Minibinder edits against a Caudoviricetes thioredoxin-like protein

The binder covered a patch of loops and an adjoining helix on a thioredoxin-like protein from Caudoviricetes. This surface offered a tryptophan and several small or branched hydrophobic side chains, with an aspartate and an arginine among them. All structures and binding effects described here were computed, and none was measured.

Target sequence (possibly one domain of the protein): MTKVTLFGADWCQACKLIKPLLERIADVTYINVDEDVESAAKHGVRALPTYINMDNGNRGTGSVKNLEELKKILGI

Starting binder, 89 residues: GKSKREVIKEVLGENSDFIRQRREALLEKSGGNVSEKEINEYVNKMAKFIGAPAKEEEEVKKVFKDEKELYSVLKEVLREDLLEYIANN

Predicted structure:
């Protein structure tokens, strides 16, 4: 199953909304940027949420309208 | 060329979305009464987040003597940015 890393934070409402959408199409690893600053920096995270398909390197930031848009962004 | 502060302001610009998101969340949580402890925590966390990739940039390497100097100026500018934001909101 596709592996996706989701960068978020407790104060990020959009992160809470996108997580269940990602979980429908991928095996999600959630990283809280307030707890793991180095991982967020390593991956060039500059806005939240940031979601990265670890299998192909595609990534996106911010909210999506629906699951189909999310699949397009991630190349699934 | 560019001064240390000018370079740092450009670096902050590269992180403007994250800075905006974090500042808005902080003021919302605090109800506009941001404590000195919260300011220090914000500055330290944001400096760490922004500084890690910034220290690898060629323009940063040219202007700053070492990481210590980079983080000192970065924290100073981040604090000023937050205090200005608080004052205007």
């Amino acid at each position: 199953m596709t592996k996706v890393t989701l960068f978020g934070a407790d104060w990020c409402q959009a992160c809470k909304l996108i997580k269940p959408l990602l979980e429908r199409i991928a095996d999600v690893t959630y990283i809280n940027v307030d707890e793991d600053v180095e991982s967020a920096a390593k991956h060039g995270v500059r806005a939240l949420p940031t979601y990265i398909n670890m299998d192909n390197g595609n990534r996106g930031t911010g909210s999506v309208k629906n699951l189909e848009e999310l699949k397009k962004i991630l190349g699934i | 060329g560019k001064s240390k502060r000018e370079v740092i302001k450009e670096v902050l610009g590269e992180n403007s979305d994250f800075i905006r998101q974090r500042r808005e969340a902080l003021l919302e949580k605090s109800g506009g009464n941001v404590s000195e402890k919260e300011i220090n925590e914000y500055v330290n966390k944001m400096a760490k987040f922004i500084g890690a990739p910034a220290k690898e940039e060629e323009e940063v390497k040219k202007v700053f003597k070492d990481e210590k100097e980079l983080y000192s100026v970065l924290k100073e500018v981040l604090r000023e940015d937050l205090l200005e934001y608080i004052a205007n909101n």

In the starting model, helix 1 of the binder lay against the target's loop residues W11, V33, D34, R46 and L48, while helix 2 reached the target's V37, A40, A41 and V45. Every edit was made in the binder, and each mutant was built on and compared with the running best, initially the starting design.

Mutant 1. R22K and K48R exchanged one basic side chain for another at both positions. The binder's R22 had rested on target W11 and formed a salt bridge with target D34, and its K48 had touched target V37. Predicted binding was reduced, and the mutant could not be placed reliably on the target. Both charges were conserved, which suggested that side-chain shape or hydrogen-bonding geometry mattered at one or both sites.

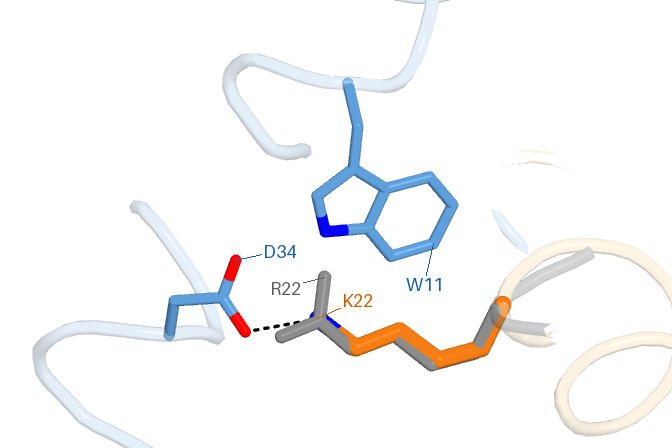
R22K near target W11 and D34, with the old side chain in gray, the new one in orange and target residues in blue. These views use one predicted model apiece and draw its polar contacts as dashes; the text counts only contacts that most of the models share.

Mutant 2. R22Q removed the charge facing target D34, and F49L shrank a helix 2 residue that had covered target V37, A40 and V45. Predicted binding was essentially unchanged, so the starting design stayed. Q22 still lay on target W11, and L49 met target V37, A40 and A41. The binder's F18 shifted toward target R46 and A47, giving up W11, V33 and its backbone hydrogen bond to R46. The binder's K45 took over the salt bridge to target D34, perhaps compensating for the missing arginine.

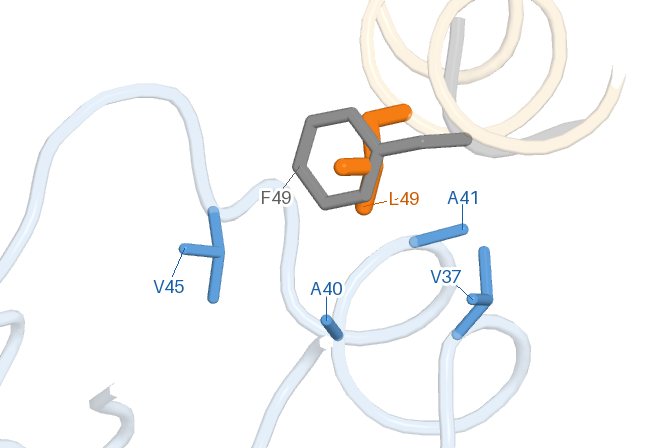
F49L with target V37, A40, A41 and V45.

Mutant 3. D66S replaced an acidic residue in a binder loop that had no lasting contact with the target. The edit was predicted to be harmless but brought no gain, and it was not kept. Serine also stayed clear of the target, which probably explained the lack of effect.

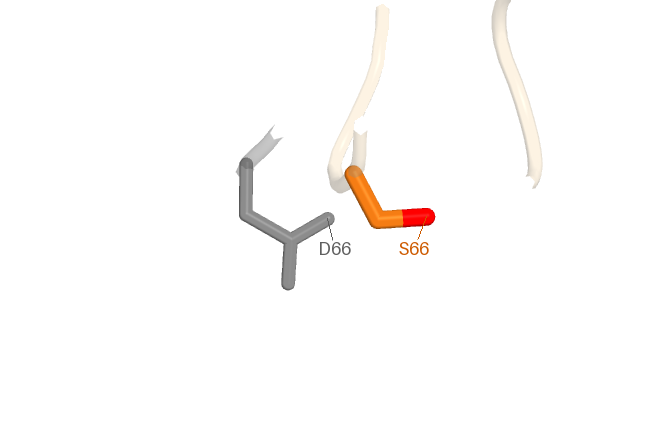
D66S, with no target residue close enough to be drawn.

Mutant 4. R22L and A25S altered helix 1 residues that had both leaned on target W11, with R22 also pairing with target D34. The combination was expected to reduce affinity. No dependable binding arrangement emerged. Leucine could not pair with the aspartate, and serine brought a hydroxyl toward the indole ring, so either may have contributed.

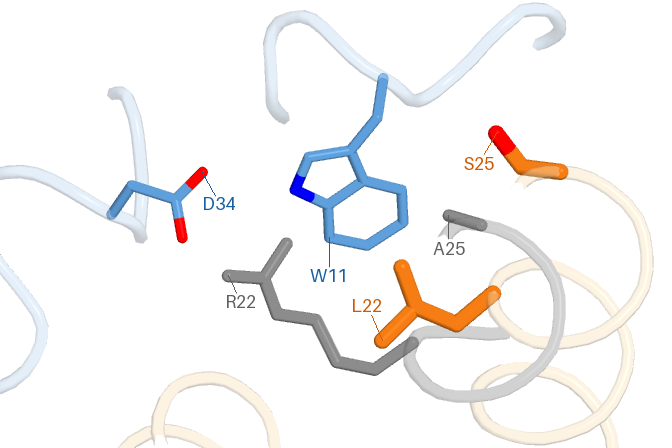
R22L and A25S beside target W11 and D34.

Mutant 5. N15D was combined with F18W. The binder's N15 had hydrogen-bonded to target R46, while F18 had nestled among target W11, V33 and L48 and made a backbone hydrogen bond to R46. The result was a predicted loss, with the binder's placement uncertain. An aspartate near an arginine might have seemed attractive, but any benefit was possibly outweighed by fitting a larger ring into the space at position 18.

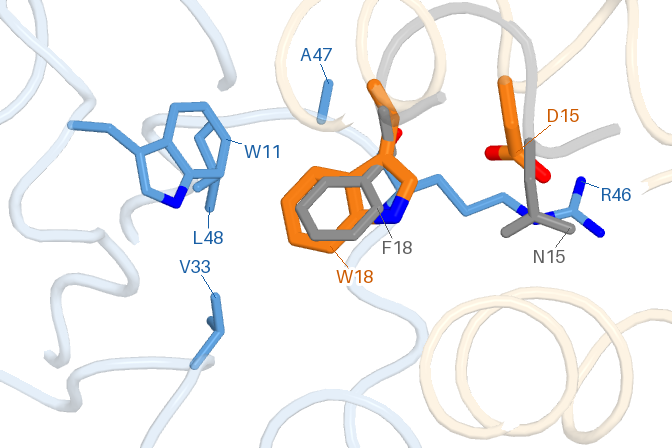
F18W and N15D among target W11, V33, R46, A47 and L48.

Mutant 6. E14R and R22E reversed two charges on helix 1, where E14 had only grazed target R46 and R22 had engaged target W11 and D34. This pair was predicted to be harmful and left no well-defined complex. Each edit put a like charge near a charged target residue, making repulsion a plausible cause.

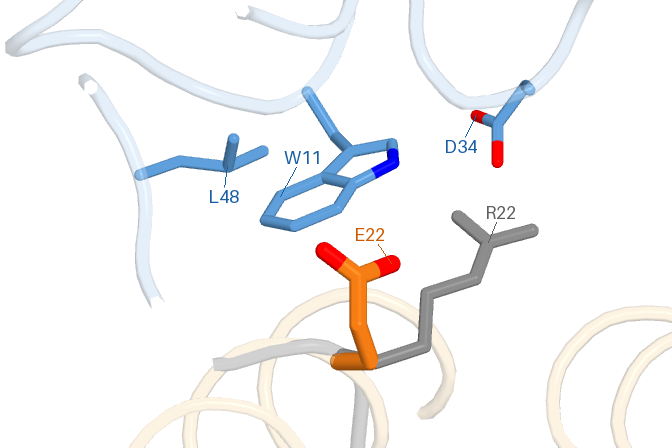
R22E, overlaid on the earlier design's pose, with target W11, D34 and L48.

Mutant 7. D17R changed a residue that had brushed target R46 and A47, and F18W enlarged the ring lying among target W11, V33 and L48. Predicted binding was reduced, and no orientation could be trusted. The edit shared with mutant 5 cast suspicion on tryptophan's bulk, although the new arginine could also have repelled target R46.

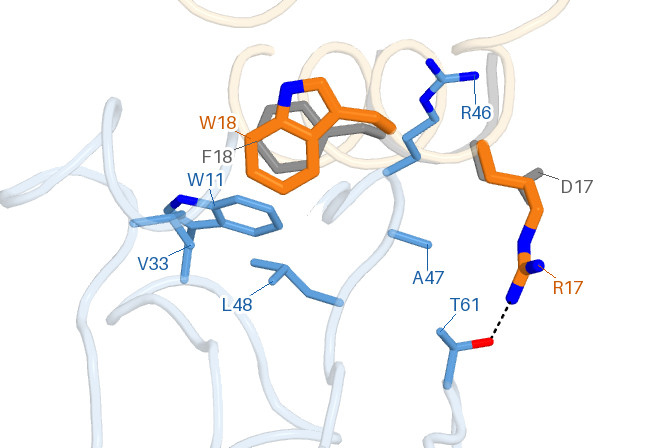
F18W and D17R with target W11, V33, R46, A47, L48 and T61.

Mutant 8. E14L and N15Y replaced the polar residues beside target R46, which E14 had skimmed and N15 had hydrogen-bonded. Predicted binding was improved, and this mutant became the running best. Both L14 and Y15 settled against target R46, while the binder's F18 lost its backbone hydrogen bond to that residue. Arginine has a nonpolar stem and a flat guanidinium group, so covering it with leucine and an aromatic ring may have been worth more than the former polar contacts. The share of each edit was unknown.

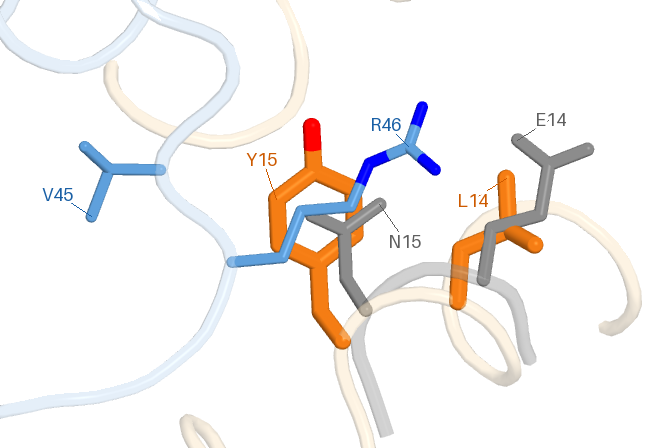
N15Y and E14L next to target V45 and R46.

Mutant 9. Y15E swapped the ring lying on target R46 for an acid, and Q21Y replaced a glutamine that had hydrogen-bonded to the backbone of target L48. A large predicted loss followed, without a credible docked structure. The mutant probably gave up both the cover over the arginine and a hydrogen bond that the bulkier tyrosine could not reproduce.

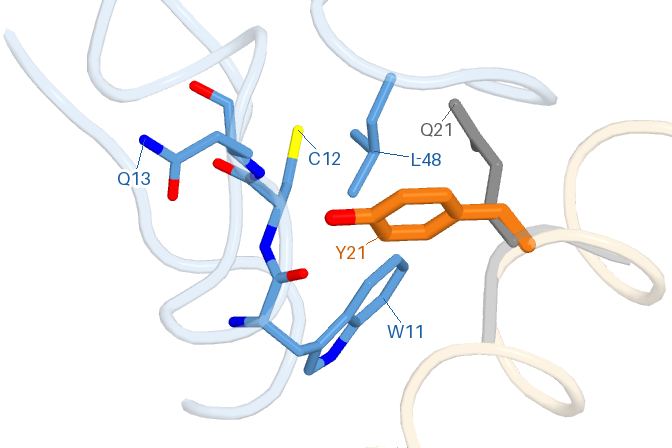
Q21Y, superimposed on the earlier design's pose, with target W11, C12, Q13 and L48.

Mutant 10. R22M and K48L turned two basic residues hydrophobic. In the running best, R22 had contacted target W11 and D34, while K48 had only just reached target V37. The pair was expected to reduce affinity sharply, and its position on the target was unresolved. Methionine could imitate the stem of arginine but not its polar tip, which may have mattered beside the aspartate.

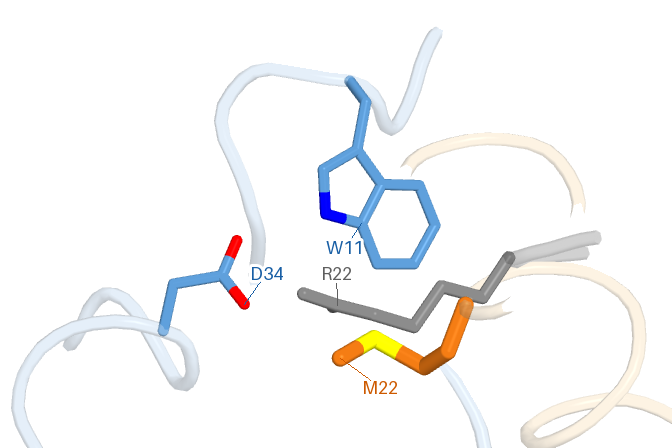
R22M beside target W11 and D34.

Mutant 11. F49W and A52T added bulk to helix 2. In the running best, F49 had rested against target V33, and A52 had made no stable contact. Predicted binding was reduced. Even so, W49 reached target V33, V37 and A40 and hydrogen-bonded to the backbone of target V45, while T52 touched target A41 in place of the binder's P53. The larger side chains may have shifted the helix, but the contacts did not clearly explain the loss.

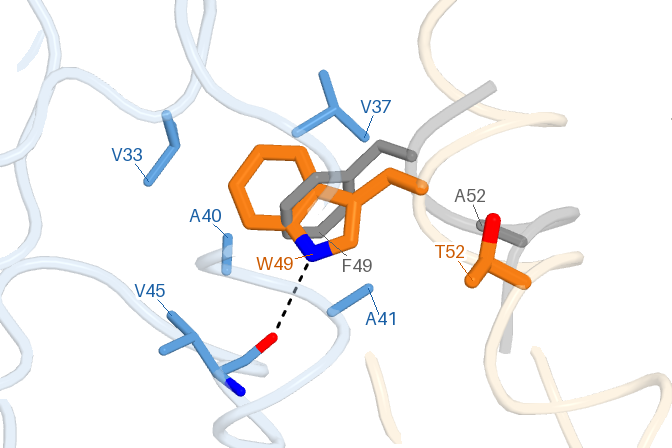
F49W and A52T facing target V33, V37, A40, A41 and V45.

Mutant 12. R22M, at the position contacting target W11 and D34, was paired with L83I, at a helix 4 position with no persistent target contact. Together they were predicted to be very harmful, and no reliable complex was obtained. The parallel with mutant 10 made methionine the likelier cause, though an effect of isoleucine on the binder's fold could not be excluded.

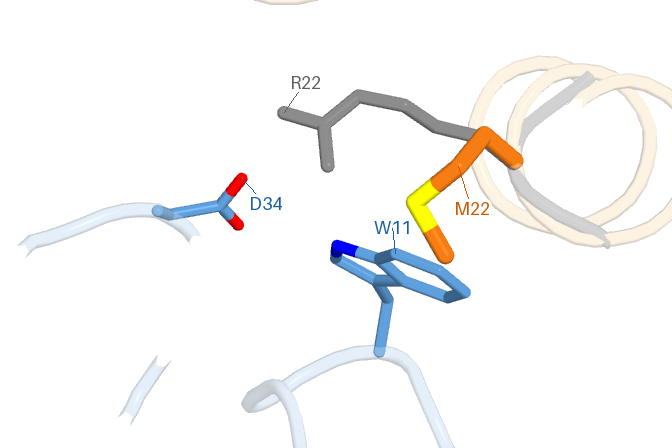
R22M, laid over the earlier design's pose, with target W11 and D34.

Mutant 13. Q21L and R22K changed neighbors on helix 1. Q21 had hydrogen-bonded to the backbone of target L48, and R22 had engaged target W11 and D34. Predicted binding was greatly reduced, with no settled orientation. A leucine side chain could not make the hydrogen bond, and lysine, as in mutant 1, may have been a poor substitute for arginine's flat head.

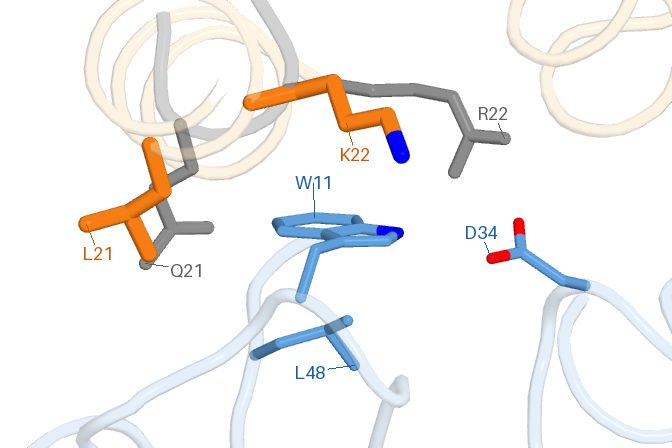
R22K and Q21L with target W11, D34 and L48.

Mutant 14. R22D replaced the arginine spanning target W11 and D34, and K48V shortened the lysine at the edge of target V37. The predicted loss was large, and the binding geometry was uncertain. Aspartate was probably too short to cover the tryptophan and may have repelled target D34. Valine, which suits helices poorly, could have added to the cost.

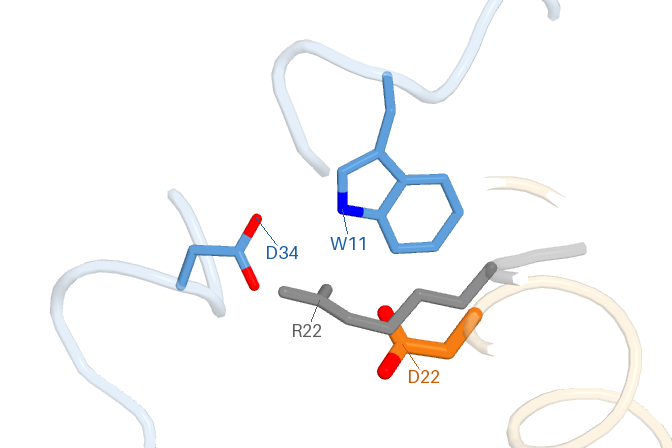
R22D near target W11 and D34.

Mutant 15. F49A alone removed the helix 2 ring that had touched target V33. It was expected to reduce affinity severely, and the binder no longer had a convincing position on the target. Because leucine had been tolerated in mutant 2, the likely need was for hydrophobic bulk, which alanine could not supply.

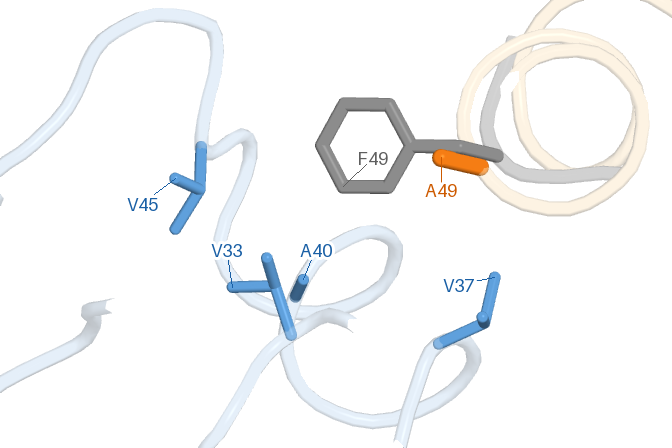
F49A opposite target V33, V37, A40 and V45.

Mutant 16. E38D shortened an acidic side chain in the binder's helix 2 that had no regular contact with the target. The edit was predicted to be helpful and joined E14L and N15Y in the running best. D38 did not engage the target either, so the contacts offered no explanation for the gain.

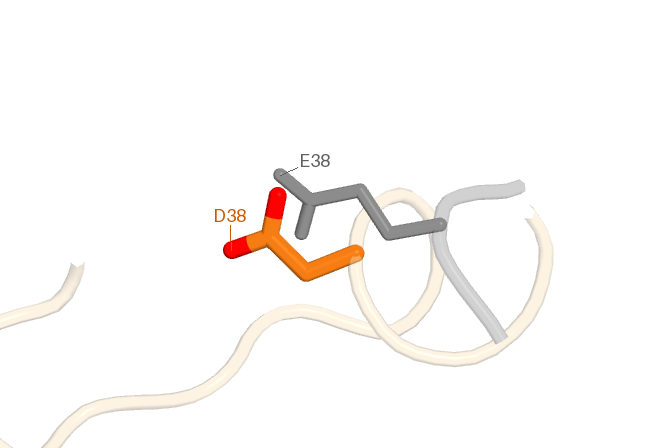
The binder's E38D, with no target residue near enough to be shown.

Mutant 17. F18L and R22Y moved an aromatic ring along helix 1. In the running best, F18 had touched target W11, V33 and L48, and R22 had lain on target W11. Predicted binding was strongly reduced. L18 kept target W11 and L48 but lost V33, and Y22 stayed on W11. The binder's Q21 gained contact with target W11 and its K45 paired with target D34, while its P53 left target A41. Leucine may have filled the space less well than a ring, though Y22 could equally have been responsible.

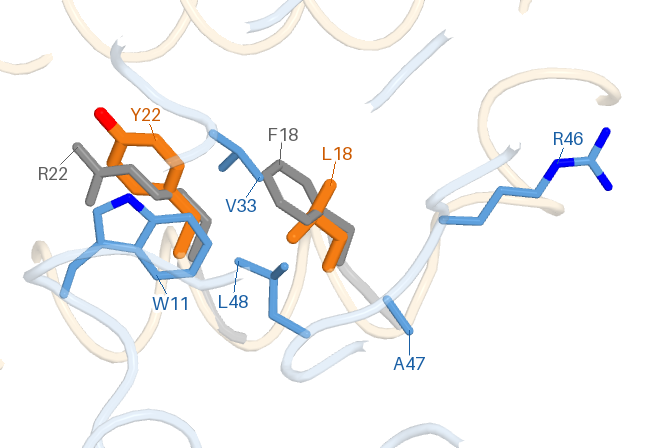
F18L and R22Y with target W11, V33, R46, A47 and L48.

Mutant 18. F18Y added a hydroxyl to the ring among target W11, V33 and L48, and Y85F removed one from a helix 4 residue with no sustained target contact. The pair gave a large predicted gain and became the running best. Y18 lay against target W11 and L48 but not V33, and F85 remained off the interface. The binder's K45 came against target D34, and its F49 gained target R46 while leaving V37. Tyrosine may have seated the helices more favorably, but no hydrogen bond from its hydroxyl was identified, and its effect was not separated from that of Y85F.

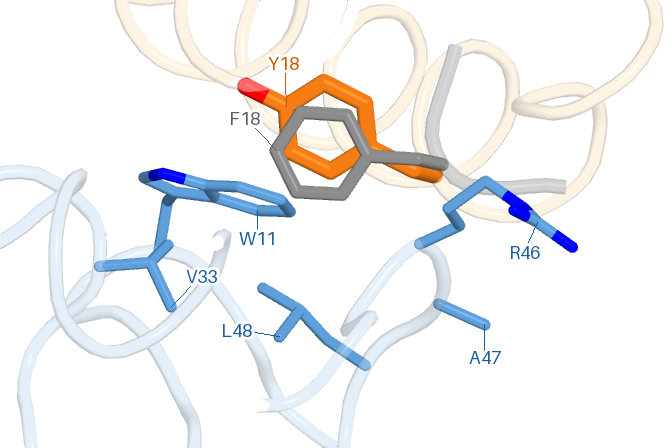
F18Y among target W11, V33, R46, A47 and L48.

Mutant 18 was the best design overall, carrying E14L, N15Y, F18Y, E38D and Y85F. Its predicted binding was greatly improved over the start, and its interface was modelled with confidence.

Final binder sequence: GKSKREVIKEVLGLYSDYIRQRREALLEKSGGNVSEKDINEYVNKMAKFIGAPAKEEEEVKKVFKDEKELYSVLKEVLREDLLEFIANN

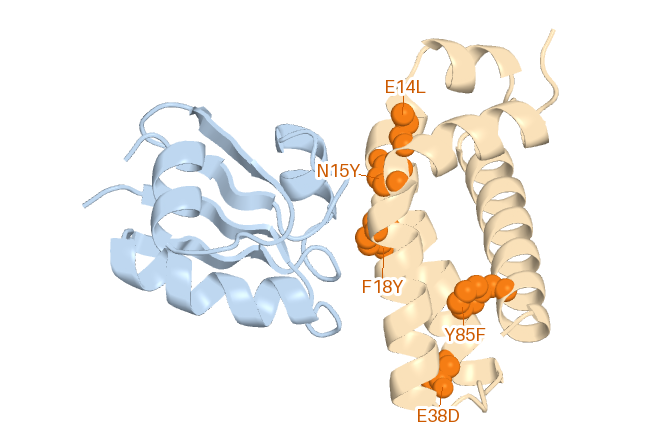
The final complex, with the target in pale blue, the binder in pale orange and side chains that differ from the start as orange spheres.

For this target, the predictions favored a helix 1 that covered both W11 and R46. Binder L14 and Y15 supplied nonpolar and aromatic surface against target R46. Binder position 18 did best with a single aromatic ring, preferably tyrosine, against target W11 and L48. Binder Q21 offered an amide to the backbone of target L48, the small A25 sat against target W11, and R22 joined contact with W11 to a salt bridge with target D34. Among replacements for R22, only glutamine appeared in a mutant without a predicted loss.

On helix 2, the predictions favored a medium-to-large hydrophobic residue at binder position 49, where phenylalanine finally contacted target V33, A40, V45 and R46 and leucine had been tolerated earlier. Binder K45, A52 and P53 completed the interface against target D34, V37 and A41, respectively. Binder D38 was favored for reasons that remained unclear.

The clearest edit to avoid was F49A. Predicted losses also accompanied tryptophan at binder position 18 or 49, leucine at 18, acids at 15, arginine at 14 or 17, replacement of Q21, and lysine, acidic or hydrophobic residues at 22. Those warnings were less certain, because each came from mutants carrying a second edit.